# Fitting an antibody to a charged surface on a DUF4326 protein

How does an antibody grip a surface where acidic and basic side chains lie among aromatic rings? Burying a charge costs it the company of water, so a binder must offer polar partners while covering the greasy patches. That is the problem posed by this site on a DUF4326 domain-containing protein from Brachybacterium.

The target: MSPKRIRQRRTKGWRKPEGAVSVTRATKRGNHYRIVPVGRGYAVKDHHDEDWGRYPTIREARARAVQLYRVDVTDIDQGDIPQIQQELAGKDLMCWCPLDQPCHADVLLELANGADS

The starting antibody Fv: VH: DVQLQESGPSLVKPSQTLSLTCSVTGDSLTDYSISWIRKFPGNRLEYMGYVYYRRRTYYNPSLKSRISITRDTSKNQYYLDLNSVTTEDTATYYCANGTLDYWGQGTLVTVSA VL: DIVLTQSPATLSVTPGNSVSLSCRASQSISNQLHWYQQKSHESPRLLIKFMSILESGIPSRFSGSGSGTDFTLSINSVETEDFGMYFCQQQLDLSLTFGGGTKLEIK

Here is the predicted structure of the unmutated complex.
Amino acid sequence: MSPKRIRQRRTKGWRKPEGAVSVTRATKRGNHYRIVPVGRGYAVKDHHDEDWGRYPTIREARARAVQLYRVDVTDIDQGDIPQIQQELAGKDLMCWCPLDQPCHADVLLELANGADS
Amino acid sequence: DVQLQESGPSLVKPSQTLSLTCSVTGDSLTDYSISWIRKFPGNRLEYMGYVYYRRRTYYNPSLKSRISITRDTSKNQYYLDLNSVTTEDTATYYCANGTLDYWGQGTLVTVSA
Amino acid sequence: DIVLTQSPATLSVTPGNSVSLSCRASQSISNQLHWYQQKSHESPRLLIKFMSILESGIPSRFSGSGSGTDFTLSINSVETEDFGMYFCQQQLDLSLTFGGGTKLEIK
């Protein structure tokens, strides 16, 4: 069965599936680009509170945060992809994002389990 | 209260490497994103590239073969190297934060024989 | 490869009058457009971010508006301190290109 993204929850009765790896912001492979509500919209901010975009919907803001994350982890000079494959290949990944929304965990699934030979 | 200051030579000969330093003070952060921008005679601005935390870089494609942006987080310093300069690289060089909210004073670099 | 075209190249105005500066993008950039002011021998100063959000400390006589390709910086009742260069800059893609600038000068 192919590795998949799992939505991490805080609801009563939810339990972490055995063998799944959390990739939330507090973890090594978390996305440091945050979605911050501003007025009627959303800002995408980094760990220095620098503003990388303003969007009317959370879906657009999440897409931007994922785009920036992809650039961060695919920089060939940093060598992250082999380590991502070593650590995460074959594992389900957990994050807080709804399954129908953009999430950096989908980038990690692609990179860890891709057809890359 | 972040402050940025460019330093380096004001005169460089053609074919040499232009090397500049951006020093960051007034903040306790040590892995700041820094961009380099230059202003040509005639007031045109060109975004050159940046270095981000975890040493990620982005370079303007027009400069990608000649440019290197690096950092030393222990000194809170960020470096621009531009190789094989010509007189067309004469400009005022600025460092700024990654989203260009705060800029240094700028330093004029003249490339001439 | 987003090109920003600013017009006019130079705008002469008597203090107290109002002006509008134009920036046109070669493709839609949504609201990812910033405006900077640069006076002689000074560094660029951010005025307006994301098309219409006034930066802290910038006088309210500055305002920004537009749509995905056509953007306007307006200055109501220009003051003598407003003369200098004005640049637009896009943040949609990582190239972060600038417009060619508009020089605002005293008439």

Residues are numbered sequentially along each chain, and the antibody's are marked heavy or light. All structures and binding changes here are computed, not measured. Each round mutates the running best, initially the starting Fv, and is compared with it.

## Round 1

What do heavy N97→S / light I53→D do to target engagement? Probably nothing much, so the running best stands.

In CDR-H3, serine gives up heavy N97's hydrogen bond to target E50, but heavy G98 and T99 pick up bonds to that glutamate. In CDR-L2, the aspartate forms a salt bridge with target R54, while elsewhere heavy L29 leaves target H48. Gains and losses may cancel.

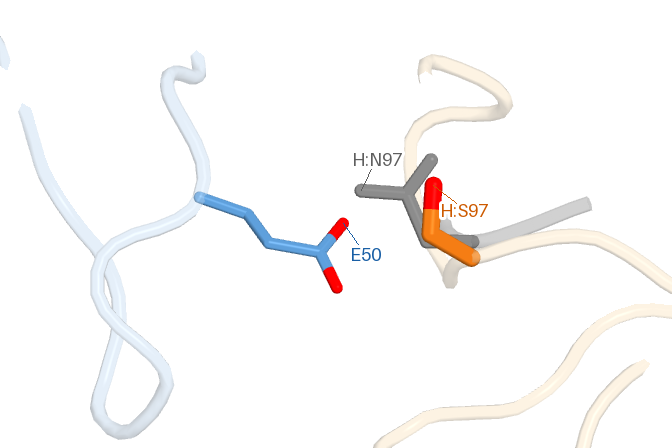
Heavy N97→S beside target E50, with the old side chain gray, the new one orange and target residues blue. Only one of the repeated predictions is pictured each time, with dashes for its possible hydrogen bonds; the text goes by what most predictions agree on, which may be fewer bonds.

## Round 2

Should light Q91→I be carried forward? No; it is predicted to undermine binding.

This CDR-L3 glutamine hydrogen-bonds to the backbone of target D51 and W52, and its own backbone bonds to target R64. The mutant cannot be placed reliably, plausibly because isoleucine has no amide to satisfy the target's backbone.

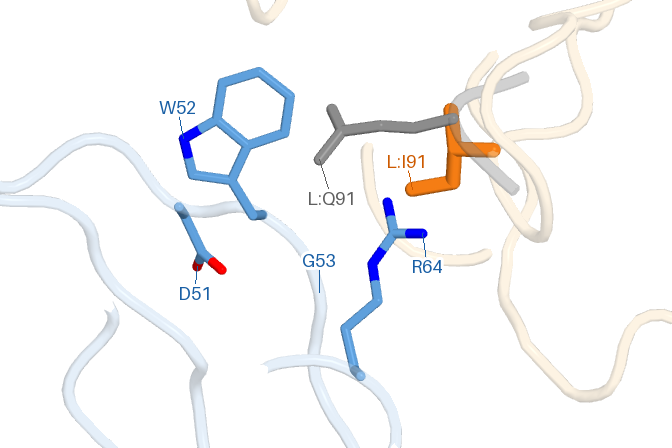
Light Q91→I with target D51, W52, G53 and R64.

## Round 3

Is heavy G98→F an upgrade? No, it is predicted to be a large downgrade.

The CDR-H3 glycine only grazes target E50 and W52, and phenylalanine leaves the binding geometry uncertain. A rigid, nonpolar ring may be a poor match for this acidic neighborhood.

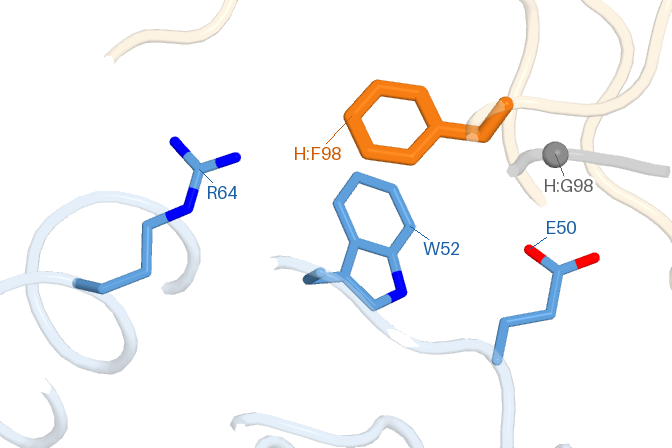
Heavy G98→F with target E50, W52 and R64.

## Round 4

Does light L92→S strengthen or weaken the complex? Neither, by prediction, and it is not kept.

The CDR-L3 leucine bonds to target R64 through its backbone. Serine merely brushes target R64 and Q67, but heavy Y102 gains a hydrogen bond to target E50, which may compensate.

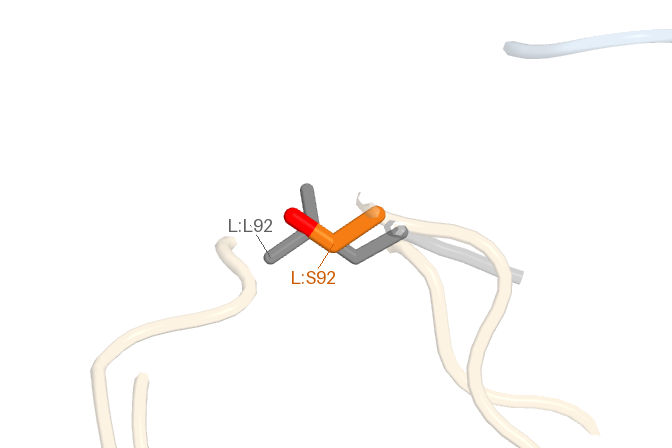
Light L92→S, with no target residue near enough to draw.

## Round 5

True or false: heavy T99→M makes a weaker binder. True, much weaker in the prediction.

The compact CDR-H3 threonine rests against target E50 and W52. With methionine, no dependable arrangement emerges, suggesting that a longer side chain without a hydroxyl fits poorly here.

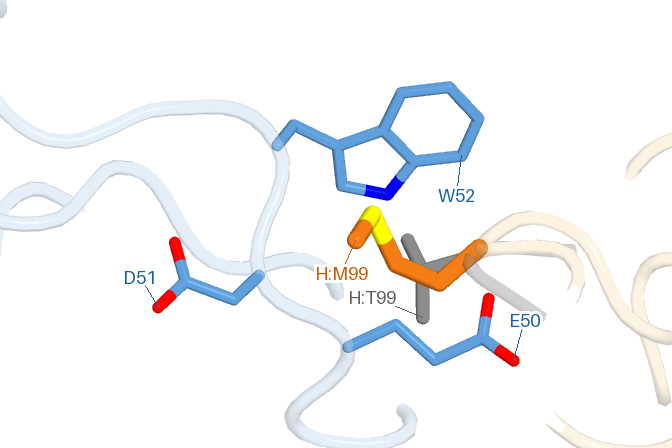
Heavy T99→M with target E50, D51 and W52.

## Round 6

How should heavy R54→V / light F50→Y affect engagement? They probably weaken it, and both are dropped.

Heavy R54, in CDR-H2, hardly reaches target K28 and Q78, whereas light F50, in CDR-L2, lies against target D51, G53 and R54. The double mutant's placement is uncertain, and neither mutation can be singled out.

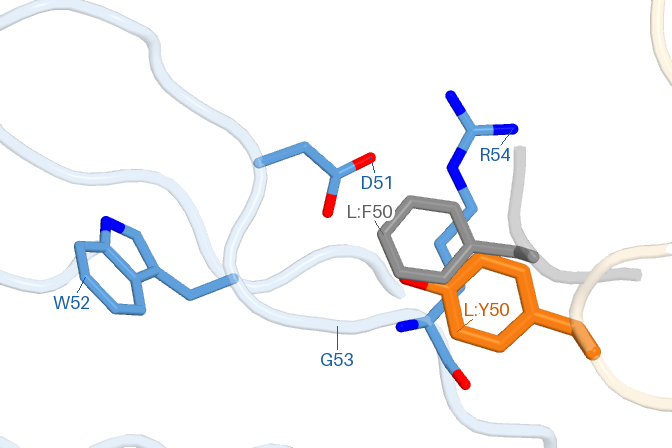
Light F50→Y with target D51, W52, G53 and R54.

## Round 7

Does light Q32→L deserve a place in the design? Yes; it is predicted to boost binding and joins the running best.

This CDR-L1 position trades a hydrogen bond to the backbone of target R54 for packing against target R64, and heavy L29 loses contact with target H48. Arginine has a hydrocarbon stem beneath its charged tip, which may explain why leucine suits it.

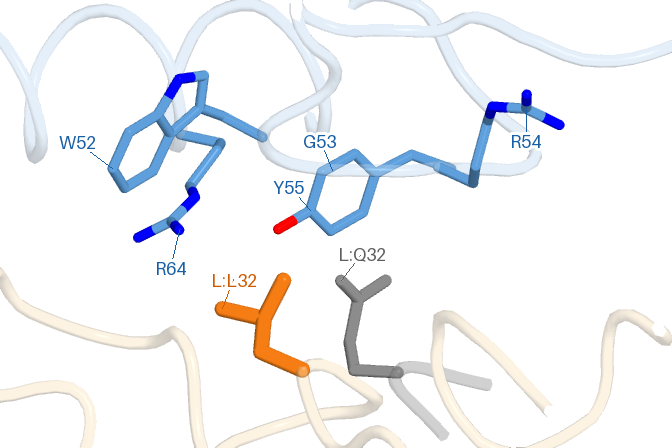
Light Q32→L with target W52, G53, R54, Y55 and R64.

## Round 8

Does heavy T57→V count as an upgrade? Yes, a predicted upgrade, and the running best now includes it.

Valine keeps threonine's branched shape, with a methyl replacing the hydroxyl. Both only skim target I76 from CDR-H2, though heavy Y53 gains contact with target H48. The local contacts do not explain the gain.

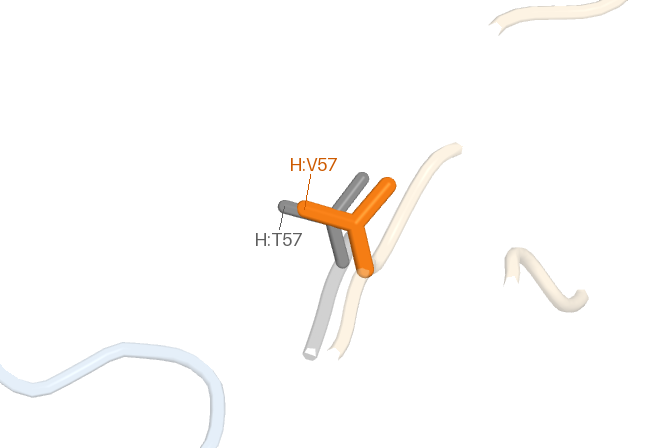
Heavy T57→V, with no target residue within drawing range.

## Round 9

Does heavy T99→S strengthen or weaken the complex? It weakens the modelled complex and is set aside.

In the running best, this threonine sits against target E50 and W52 and bonds to E50 through its backbone. Serine makes only glancing contact with target E50 and D51, and heavy Y53 leaves target H48. The missing methyl may have helped seat the loop.

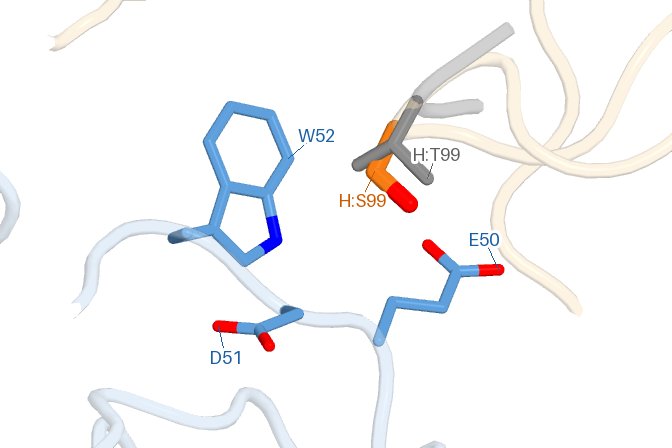
Heavy T99→S with target E50, D51 and W52.

## Round 10

True or false: heavy G98→R / heavy T99→S make a weaker binder. False; predicted binding is stronger, and both enter the running best.

Where glycine scarcely met target E50, arginine forms salt bridges with target D46 and D72, hydrogen-bonds to Y33, leans on W52 and bonds to E50 through its backbone. Heavy S99 retains threonine's backbone bond to E50 and contact with W52, and adds a side-chain bond to E50. Light L96 also reaches target W52.

Since serine alone fares worse, arginine is the likely source of the gain, at least beside serine. Its flexibility and positive charge appear to suit an acidic spot where phenylalanine does not.

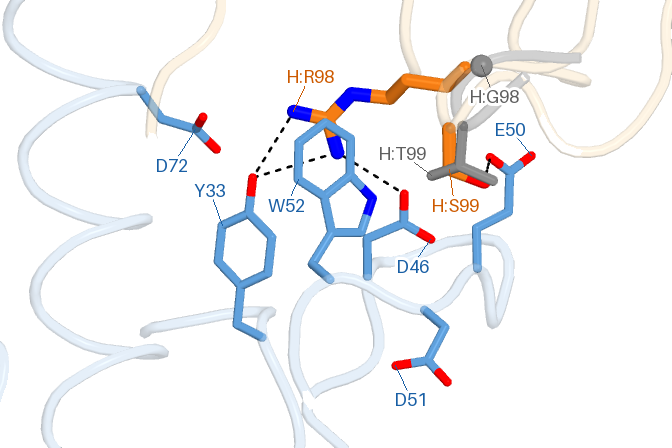
Heavy G98→R / heavy T99→S with target Y33, D46, E50, D51, W52 and D72.

## Round 11

What follows for engagement from heavy Y53→D / heavy R98→F? Probably much weaker engagement, so neither stays.

Heavy Y53, in CDR-H2, hydrogen-bonds to target H32 and nestles against H32 and H47; aspartate holds no lasting contact. Phenylalanine touches target E50 and W52 but forfeits arginine's salt bridges and hydrogen bonds. Heavy Y52 also exchanges its bonds to target H32 and H47 for one to D46. Either mutation could be costly.

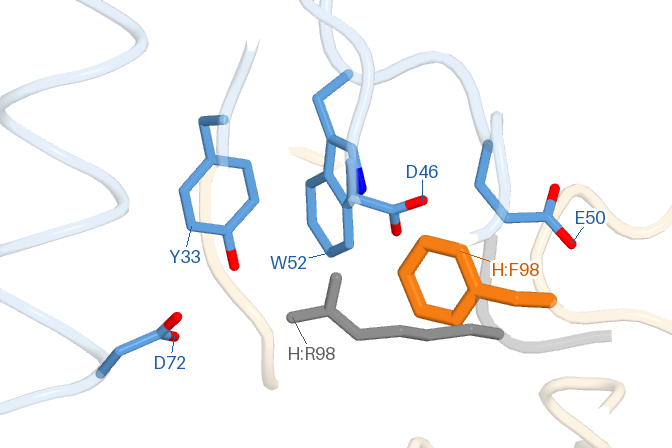
Heavy R98→F with target Y33, D46, E50, W52 and D72.

## Round 12

Should heavy D31→N / heavy Y52→L be adopted? No; together they are expected to undermine binding badly.

In CDR-H1, asparagine preserves the backbone bond to target H48 and adds packing there. In CDR-H2, leucine loses tyrosine's hydrogen bonds to target H32 and the H47 backbone, and its fit against H32, D46, H47 and H48. That makes leucine the likelier culprit, though it is not tested alone.

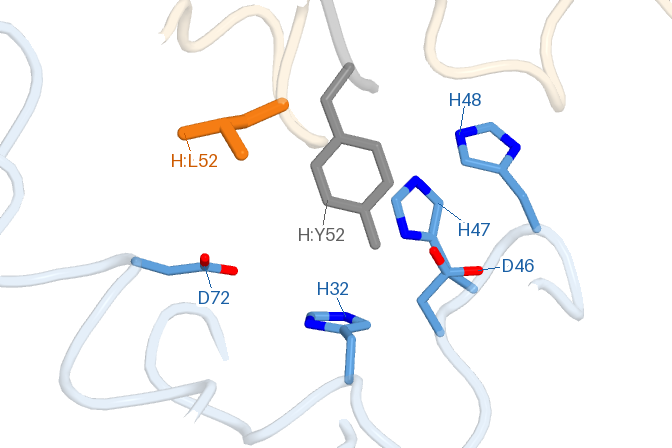
Heavy Y52→L with target H32, D46, H47, H48 and D72.

## Round 13

Is light F50→D an upgrade? No, the prediction is a steep downgrade.

The phenyl ring covers target D51, W52, G53 and R54, while aspartate just brushes G53. Heavy Y52 loses contacts with target D46, H47 and H48 as well. Broad nonpolar coverage seems more useful here than a negative charge, even with an arginine nearby.

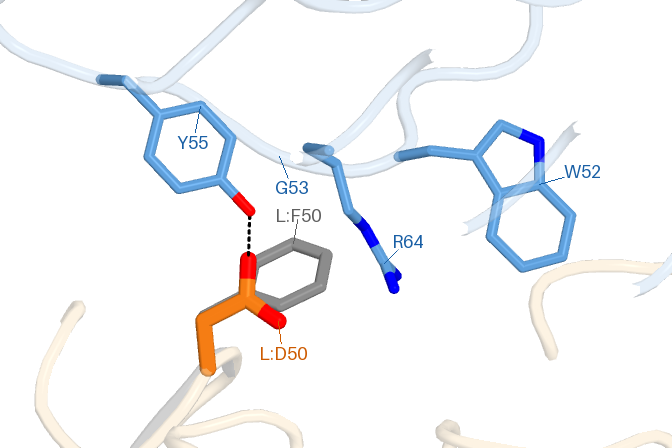
Light F50→D with target W52, G53, Y55 and R64, the old binder overlaid on the new pose.

## Round 14

Do light F50→Y / light L92→V strengthen or weaken the complex? They are predicted to weaken it greatly and are discarded.

Tyrosine keeps phenylalanine's packing and adds hydrogen bonds to target D51 and the backbone from D51 to G53. Valine keeps leucine's backbone bonds to target R64 and Q67. These contacts do not account for the decline, and the blame cannot be divided.

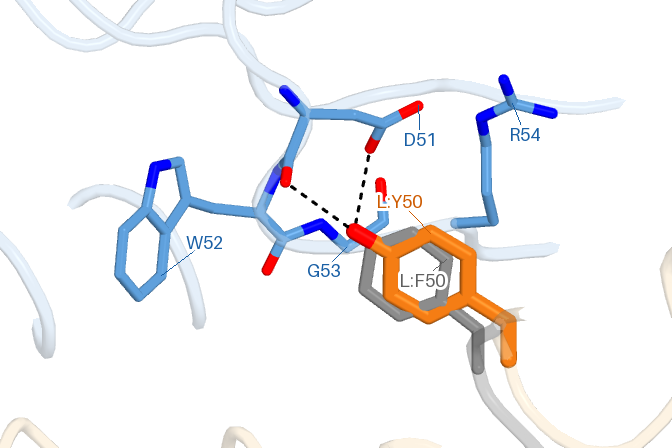
Light F50→Y with target D51, W52, G53 and R54.

## Round 15

True or false: heavy Y52→H makes a weaker binder. True, as modelled, so tyrosine stays.

Histidine touches target I76 instead of tyrosine's partners H32, D46, H47 and H48. Although heavy Y32 gains contact with target H48, heavy R98 loses its salt bridge to target D46 and its bond to E50. Tyrosine's longer ring and hydroxyl may steady the surrounding network.

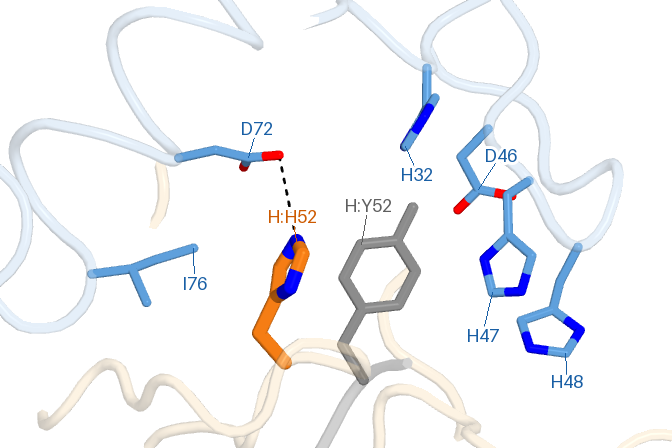
Heavy Y52→H with target H32, D46, H47, H48, D72 and I76.

## Round 16

What does heavy S33→L mean for engagement? Probably weaker engagement, leaving the running best unchanged.

The small CDR-H1 serine sits at the fringe of target H48 and E50. Leucine presses against H48, but heavy Y52 loses its hydrogen bonds to target H32 and H47 and its contact with D46. The added bulk may displace that tyrosine.

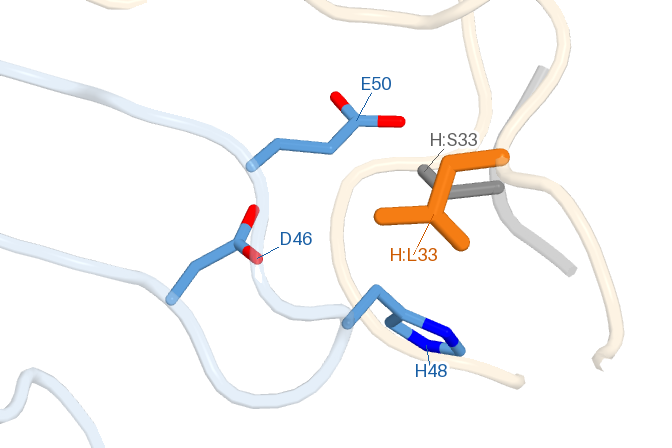
Heavy S33→L with target D46, H48 and E50.

## What does this target want from a binder?

The overall best comes from round 10 and carries heavy T57→V / heavy G98→R / heavy T99→S / light Q32→L. It is predicted to bind far better than the start, with a confidently modelled interface.

Its sequence: VH: DVQLQESGPSLVKPSQTLSLTCSVTGDSLTDYSISWIRKFPGNRLEYMGYVYYRRRVYYNPSLKSRISITRDTSKNQYYLDLNSVTTEDTATYYCANRSLDYWGQGTLVTVSA VL: DIVLTQSPATLSVTPGNSVSLSCRASQSISNLLHWYQQKSHESPRLLIKFMSILESGIPSRFSGSGSGTDFTLSINSVETEDFGMYFCQQQLDLSLTFGGGTKLEIK

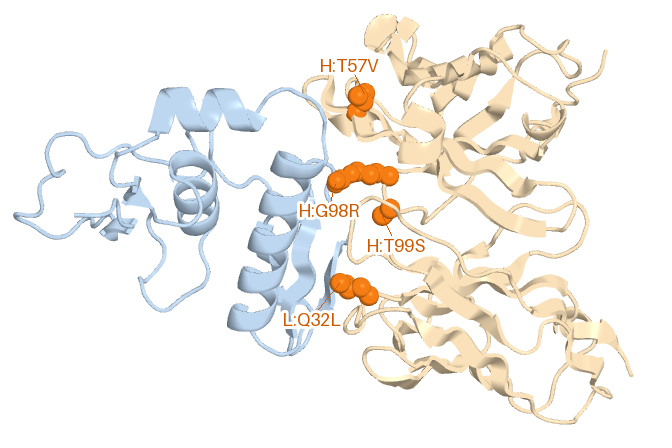
The final complex, with the target pale blue, the binder pale orange and side chains that differ from the start as orange spheres.

On the heavy chain, the predictions favor arginine at 98 to pair with target D46 and D72, beside a small hydroxyl-bearing residue at 99 facing E50 and W52. They favor tyrosine at 52 against the target's histidines and, less certainly, at 53. Position 33 does better small, and valine is preferred at 57 for unclear reasons.

On the light chain, they favor phenylalanine at 50 across target D51 to R54, glutamine at 91 to bond with the target's backbone, and leucine at 32 against target R64.

They argue against phenylalanine at heavy 98, methionine at heavy 99, shorter side chains at heavy 52, aspartate at light 50 and isoleucine at light 91. Tyrosine at light 50 is doubtful, since both pairs containing it fare worse. A new contact alone does not ensure better predicted binding, particularly when it disturbs established ones.